Target, a viral head-tail joining protein: MSIFTDAQRKTTEKIQQYGGALRVVRTSPVDEVTGTGGVDTIVGSGKAIQTEYSTRAIDGDKIKVGDKRLLVEASVVLQEDDKVQFAGKIWTVKRIEELNLDGNTRIFAKVQVRA

Starting minibinder, 75 residues: MEERREEKKEILRALLRILDRWEEEFLEFLEEDIEEMEDQPDEKRERNRLIYEALKDEIKEIFRGAREKLREALE

Co-folded model of the target and the binder:
């Protein structure tokens, strides 16, 4: 097909080979009148590789101590402030950097998460 | 002298430059993180470096193959 879909496939294979399970969790809105809602559901899943930020990158403002970088396969769609289950913890997505060279093909993403 | 042959060569060169640009951007995306690994604990640093190098190798191979096919198509 295209070099970008090949790149997406190969990076996905490597992330699946080395990564751990990642699940996207969303909380339904709470209906203040009825008190219903506020229920967590799994709305997506895939694999991610956890890496660390350098001490020079941790500035206490944008990147805080304990933040992790996840390399997330393209099949997982994330938004800022999503919750994800990964490595036995629940994390909040703080920033997403997608690799998309042609403007049409998300190859994979670097995702900053915070517990 | 056939102008179409020269036009094809110019197109080839432009396409090859675009492929170089894309590969460089891809590799730089990965290399940024490798540079940050200097102060990670040795075990994590080595594991993550191996993973990133494997990713870089796959990408280099994809772009090498793309260039090869492009040159073959232009004869």
């Amino acid at each position: 097909m295209s070099i970008f879909t090949d790149a997406q496939r190969k990076t996905t294979e490597k992330i699946q080979q080395y990564g751990g399970a990642l699940r996207v969790v969303r909380t339904s809105p709470v209906d203040e009148v009825t008190g219903t809602g506020g229920v967590d559901t799994i709305v997506g899943s895939g694999k991610a590789i956890q890496t660390e930020y350098s001490t020079r990158a941790i500035d206490g403002d944008k990147i805080k101590v304990g933040d992790k970088r996840l390399l997330v396969e393209a099949s997982v769609v994330l938004q800022e402030d999503d919750k994800v289950q990964f490595a036995g913890k629940i994390w909040t997505v703080k920033r997403i950097e997608e690799l998309n060279l042609d403007g049409n093909t998300r190859i994979f993403a670097k995702v900053q998460v915070r517990a | 002298m056939e102008e179409r042959r020269e036009e094809k060569k110019e197109i080839l060169r432009a396409l090859l430059r675009i492929l170089d640009r894309w590969e460089e951007e891809f590799l730089e995306f990965l290399e940024e993180d490798i540079e940050e690994m200097e102060d990670q604990p040795d075990e994590k640093r080595e594991r993550n470096r191996l993973i990133y190098e494997a990713l870089k190798d796959e990408i280099k191979e994809i772009f090498r193959g793309a260039r090869e096919k492009l040159r073959e198509a232009l004869e």

Two binder helices covered the site. At one end, binder Trp22, Phe26, Phe29 and Ile62 met a nonpolar surface that included target Ile3, Ala7, Leu99 and Phe108. Elsewhere, acidic binder residues paired with target Lys14, Arg69 and Lys110, and the turn between the helices lay near target Glu52. All structures and changes in binding described here were computed, and none was confirmed by measurement.

## Variant 1

Tyrosine in place of Glu36, with histidine in place of Ile51, ranked far lower than the starting design, the first parent sequence. Glu36 had formed a salt bridge with target Arg69, and Ile51 had rested against target Tyr18 and Ile49. The variant could not be placed reliably, so losing either interaction may have been responsible.

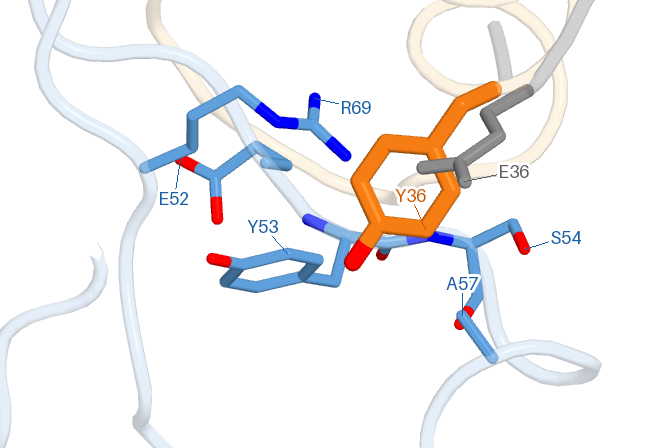
Tyrosine (orange) in place of Glu36 (gray), overlaid on the parent's pose, with target Glu52, Ser54 and Arg69 in blue. The close-ups each come from a single predicted structure, whose polar contacts are dashed; the text goes by what most predictions agree on, which may be fewer bonds.

## Variant 2

With aspartate in place of Glu36 and leucine in place of Ile62, computed binding went up. The shorter acid kept the bridge to target Arg69 and added a hydrogen bond to target Ser54, while leucine still lay against target Ile3, Asp6 and Ala7. Their contributions were not separated, and both entered the parent sequence.

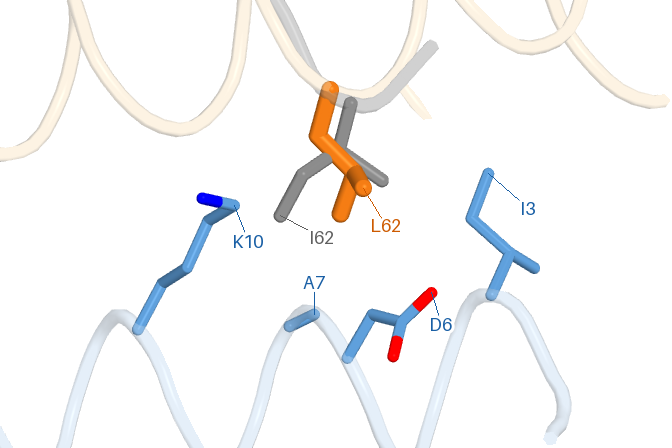
Leucine in place of Ile62, beside target Ile3, Asp6, Ala7 and Lys10.

## Variant 3

Isoleucine in place of Asp36 and glutamate in place of Tyr52 were strongly disfavored by the calculation. No dependable arrangement emerged. Isoleucine cannot reproduce aspartate's polar bonds to target Ser54 and Arg69, and glutamate put a charge where a ring had covered target Thr51 and Leu71. Either could explain the loss.

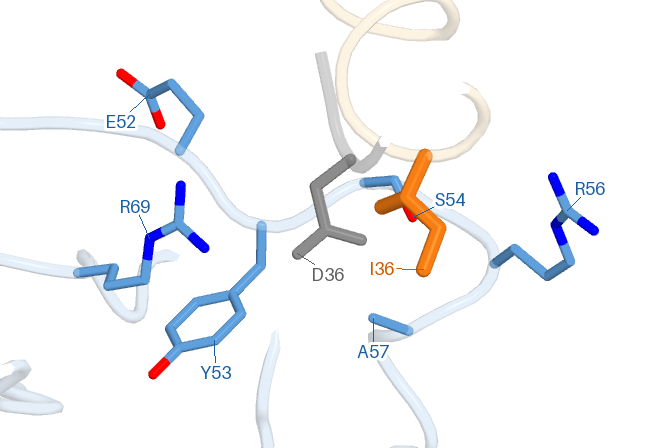
Isoleucine in place of Asp36, near target Ser54, Arg56 and Arg69.

## Variant 4

Predicted affinity was higher with glutamate in place of Ala54. Alanine had scarcely reached target Lys14, whereas glutamate formed a salt bridge with it and a hydrogen bond to target Tyr18. These gains apparently outweighed a lost bridge between binder Glu58 and target Lys10. The mutation was carried forward.

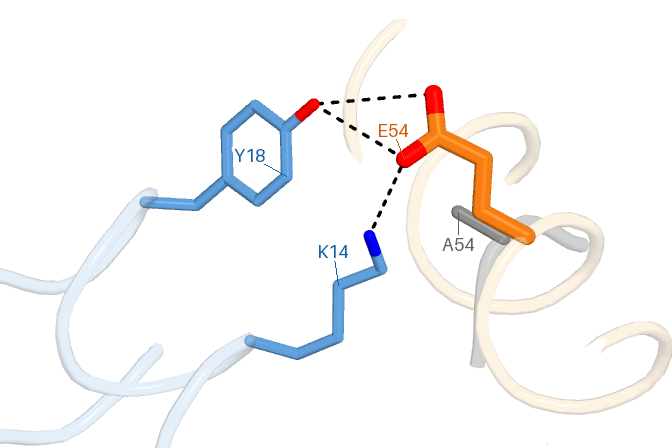
Glutamate in place of Ala54, with target Lys14 and Tyr18.

## Variant 5

Tyrosine in place of Gln40 left computed binding about the same. This loop residue still touched target Glu52 and gained a hydrogen bond to its backbone, perhaps too exposed to water to add much. The parent sequence was retained.

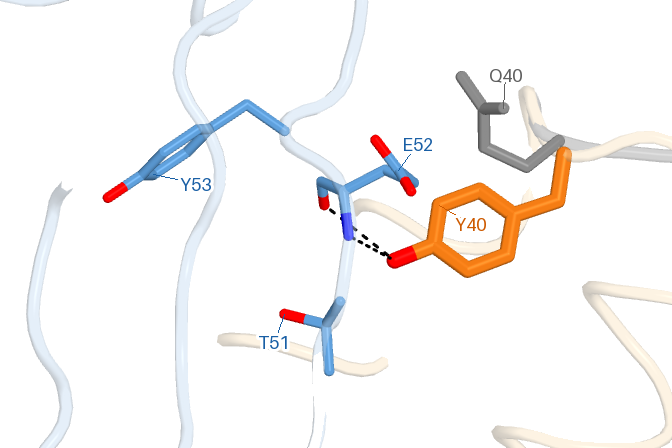
Tyrosine in place of Gln40, near target Thr51, Glu52 and Tyr53.

## Variant 6

Tryptophan in place of Glu32, with alanine in place of Ile51, ranked about level with the parent sequence and was not kept. Tryptophan gave up the salt bridge to target Lys110. Alanine still touched target Tyr18, and binder Arg47, Leu50 and Glu54 closed around that ring, possibly compensating.

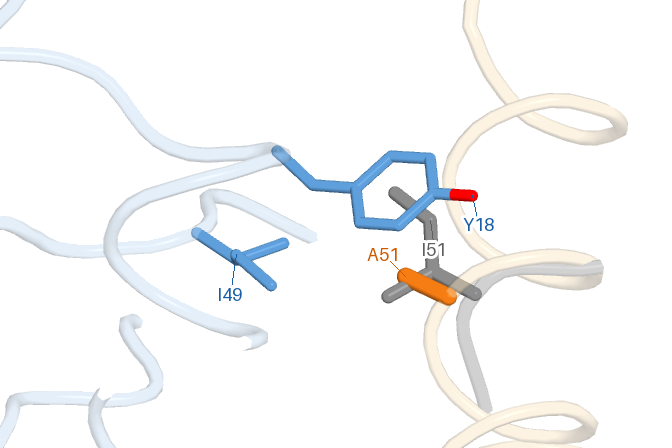
Alanine in place of Ile51, beside target Tyr18 and Ile49.

## Variant 7

Valine in place of Phe29 and lysine in place of Leu62 were predicted to destabilize the complex greatly. Phe29 had spanned target Glu97, Leu99, Phe108 and Lys110, but valine reached only Phe108. Lysine lost target Ile3, Asp6 and Ala7, touching only the like-charged target Lys10. Poorer packing on both helices probably contributed, and the pair was dropped.

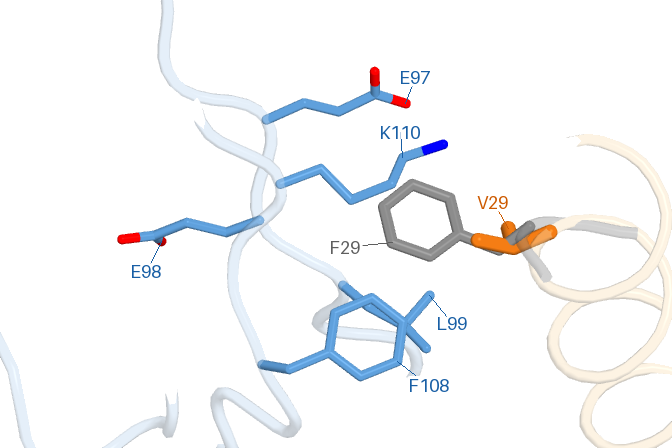
Valine in place of Phe29, facing target Glu97, Leu99, Phe108 and Lys110.

## Variant 8

The calculation favored methionine in place of Phe29 together with asparagine in place of Arg45. Long, flexible methionine preserved the ring's contacts and the backbone hydrogen bond to target Lys110. Asn45 only grazed target Glu52, where arginine had made no lasting contact, and binder Asp39 traded hydrogen bonds to target Thr55 for a bridge to target Arg56. The contacts singled out no cause, and both mutations joined the parent sequence.

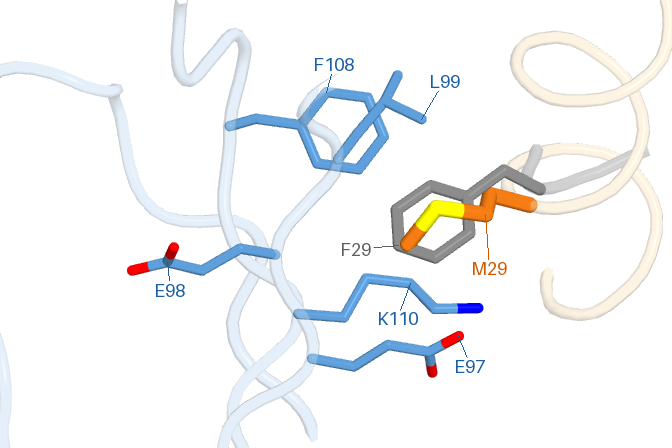
Methionine in place of Phe29, facing target Glu97, Leu99, Phe108 and Lys110.

## Variant 9

Predicted affinity hardly moved with tyrosine in place of Gln40 and proline in place of Leu50. Tyrosine settled against target Glu52 and Ser54, but binder Lys44 lost its bridge to that glutamate. Position 50 stayed off the interface. Although proline often disrupts helices, no net cost appeared. Neither mutation was kept.

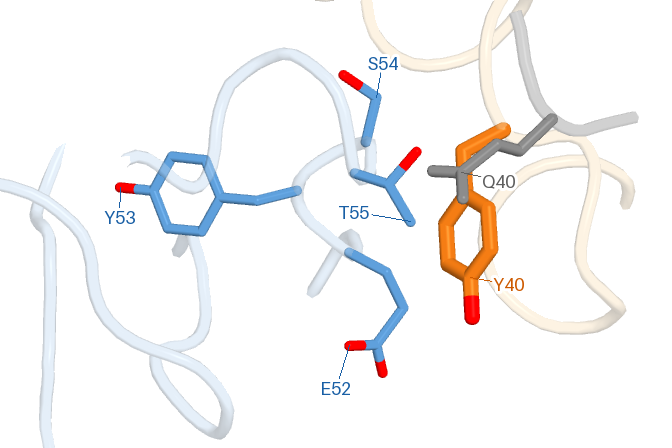
Tyrosine in place of Gln40, near target Glu52, Tyr53, Ser54 and Thr55.

## Variant 10

Arginine in place of Ala66 made no appreciable difference to the ranking and was not adopted. It lay against target Ile3, which alanine had only brushed, and bridged to target Asp6. The cost of immobilizing a long side chain may have offset these gains.

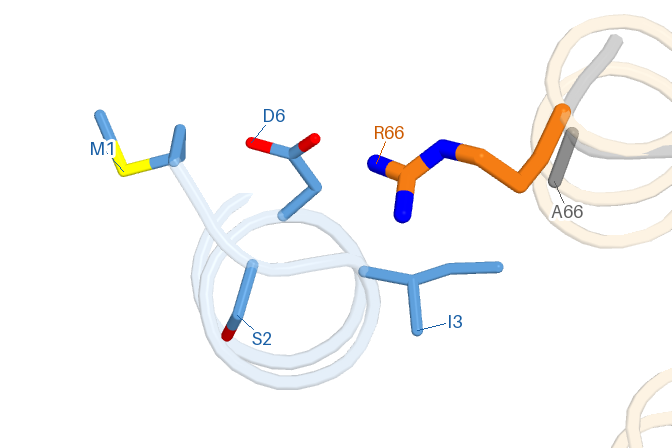
Arginine in place of Ala66, beside target Ile3 and Asp6.

## Variant 11

Combining tyrosine in place of Gln40 with arginine in place of Ala66 was neutral in the calculation. Arginine repeated its contacts and added a hydrogen bond to the backbone of target Met1, while tyrosine found no stable partner. The parent sequence stood.

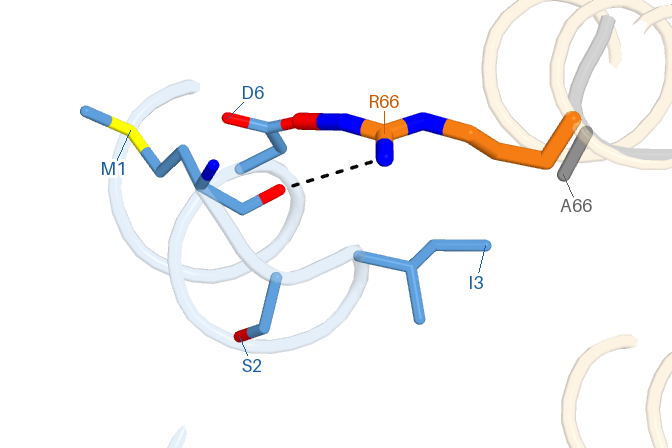
Arginine in place of Ala66, with target Met1, Ile3 and Asp6.

## Variant 12

With tryptophan in place of Leu30 and histidine in place of Asn45, computed binding went down sharply. Tryptophan kept leucine's contact with target Phe108 and also reached target Leu71. Histidine pressed against target Glu52, which lost its bridge to binder Lys44. Either larger side chain may have crowded the interface, and both were discarded.

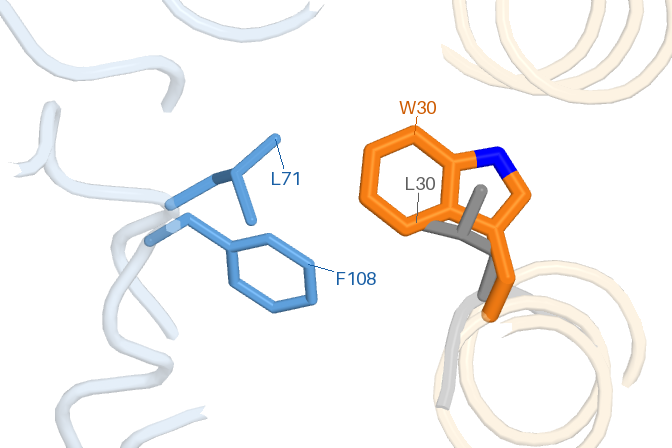
Tryptophan in place of Leu30, beside target Leu71 and Phe108.

## Variant 13

Tryptophan in place of Met29 and phenylalanine in place of Lys44 gave similar predicted affinity and were not retained. Tryptophan held methionine's contacts and added target Glu98, suggesting room for bulk here. Phenylalanine replaced the salt bridge to target Glu52 with simple packing.

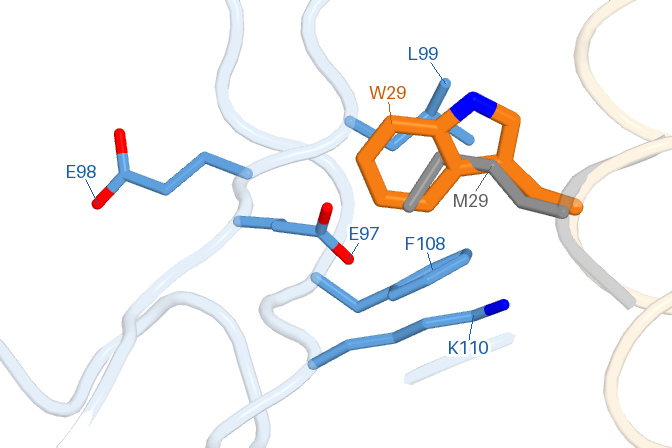
Tryptophan in place of Met29, facing target Glu98, Leu99 and Phe108.

## Variant 14

Threonine in place of Lys44 ranked alongside the parent sequence without replacing it. The bridge to target Glu52 disappeared and no contact took its place, suggesting that this ion pair contributed little.

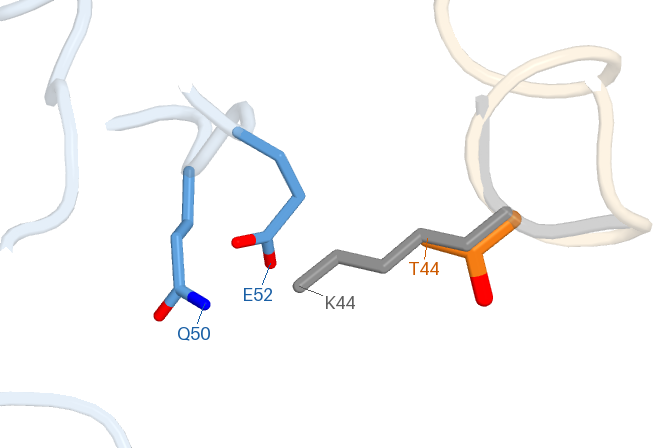
Threonine in place of Lys44, near target Gln50 and Glu52.

## Variant 15

Serine in place of Asn48 and asparagine in place of Glu58 lowered predicted affinity. Asn48 had hydrogen-bonded to the backbone of target Gln50 and touched target Thr51, and Glu58 had bridged to target Lys14. The shorter replacements only skimmed these partners, which plausibly explained the decline. Neither was kept.

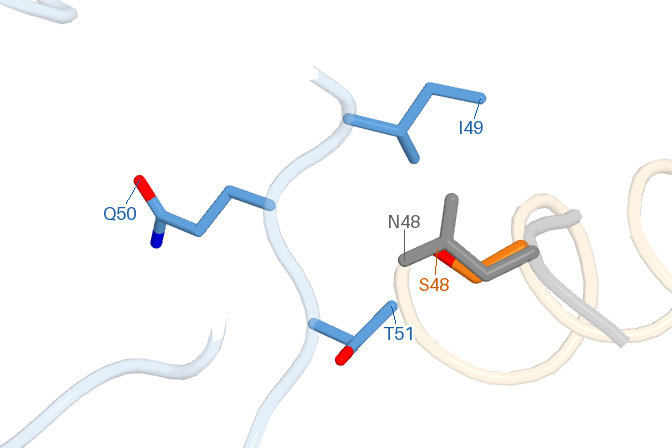
Serine in place of Asn48, beside target Ile49, Gln50 and Thr51.

## Variant 16

Computed binding was essentially unchanged by glutamine in place of Arg5. Neither side chain engaged the target, and the parent sequence remained.

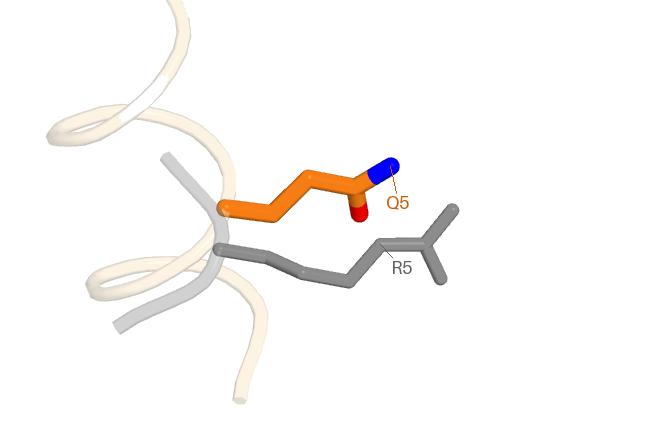
Glutamine in place of Arg5, with no target residue close enough to draw.

## Variant 17

Glutamine in place of Glu25 was neither favored nor disfavored by the calculation, and was not adopted. Both residues leaned on target Leu101, a contact that apparently did not need the charge.

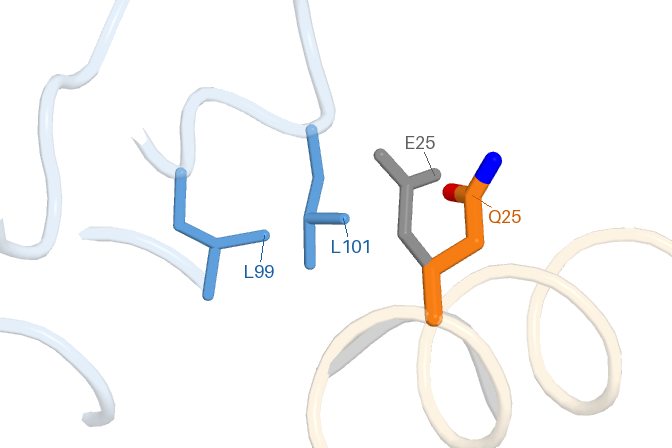
Glutamine in place of Glu25, beside target Leu99 and Leu101.

## Variant 18

Tyrosine in place of Gln40, alone on the current parent sequence, ranked about the same and was set aside. Glutamine had only brushed target Tyr53, Ser54 and Thr55, so tyrosine's lack of a lasting contact probably cost little.

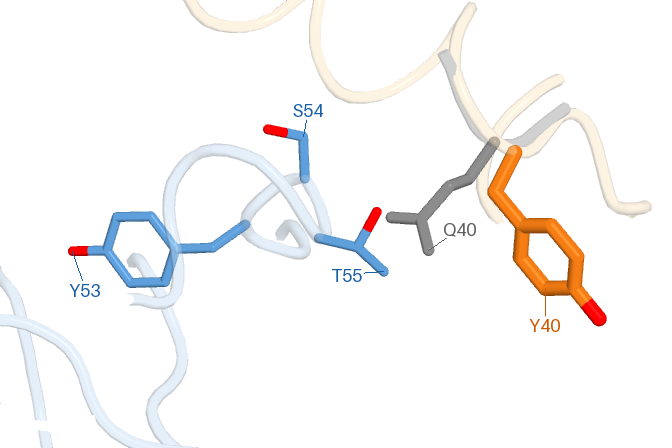
Tyrosine in place of Gln40, near target Tyr53, Ser54 and Thr55.

## Variant 19

Tyrosine in place of Gln40, with valine in place of Ile51, left predicted affinity much as it was. Tyrosine touched target Glu52 and hydrogen-bonded to the backbone of target Tyr53. Valine kept the contact with target Tyr18 and also met target Lys14. The extra contacts brought no evident benefit, and neither mutation was kept.

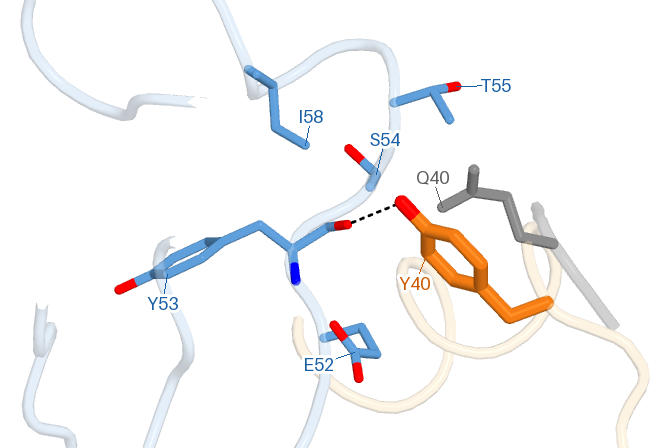
Tyrosine in place of Gln40, with target Glu52, Tyr53, Ser54 and Thr55.

## The final design

Variant 8 was the best overall: MEERREEKKEILRALLRILDRWEEEFLEMLEEDIEDMEDQPDEKNERNRLIYEELKDEIKELFRGAREKLREALE

It carried Met29, Asp36, Asn45, Glu54 and Leu62, and ranked far higher than the starting design, with a confidently predicted interface.

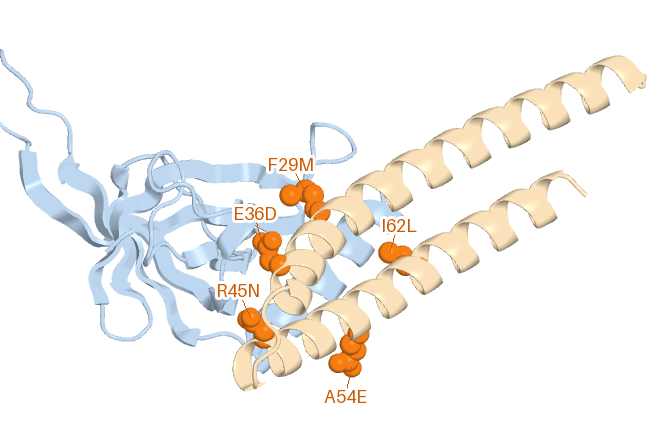
The final complex, with the target pale blue, the binder pale orange and the changed side chains as orange spheres.

The predictions favored a fitted nonpolar core, with binder Trp22, Phe26, Met29 and Leu30 over target Leu99, Leu101 and Phe108, and binder Leu62 against target Ile3 and Ala7. Position 29 appeared to need reach, accepting methionine, phenylalanine or tryptophan. Around the core, they favored binder acids facing basic target residues: Asp33 and Asp36 at target Arg69, and Glu54 and Glu58 at target Lys14. Only Glu54 was shown to help by a single mutation. Changes at binder positions 5, 25, 40, 44 and 66 mattered little.

The predicted losses all came from paired mutations, so individual blame remained uncertain. They argued against removing the acid at binder position 36, placing a short branched residue at 29 or a bulky one at 30, charging 52 or 62, introducing histidine at 45 or 51, and shortening Asn48 or Glu58.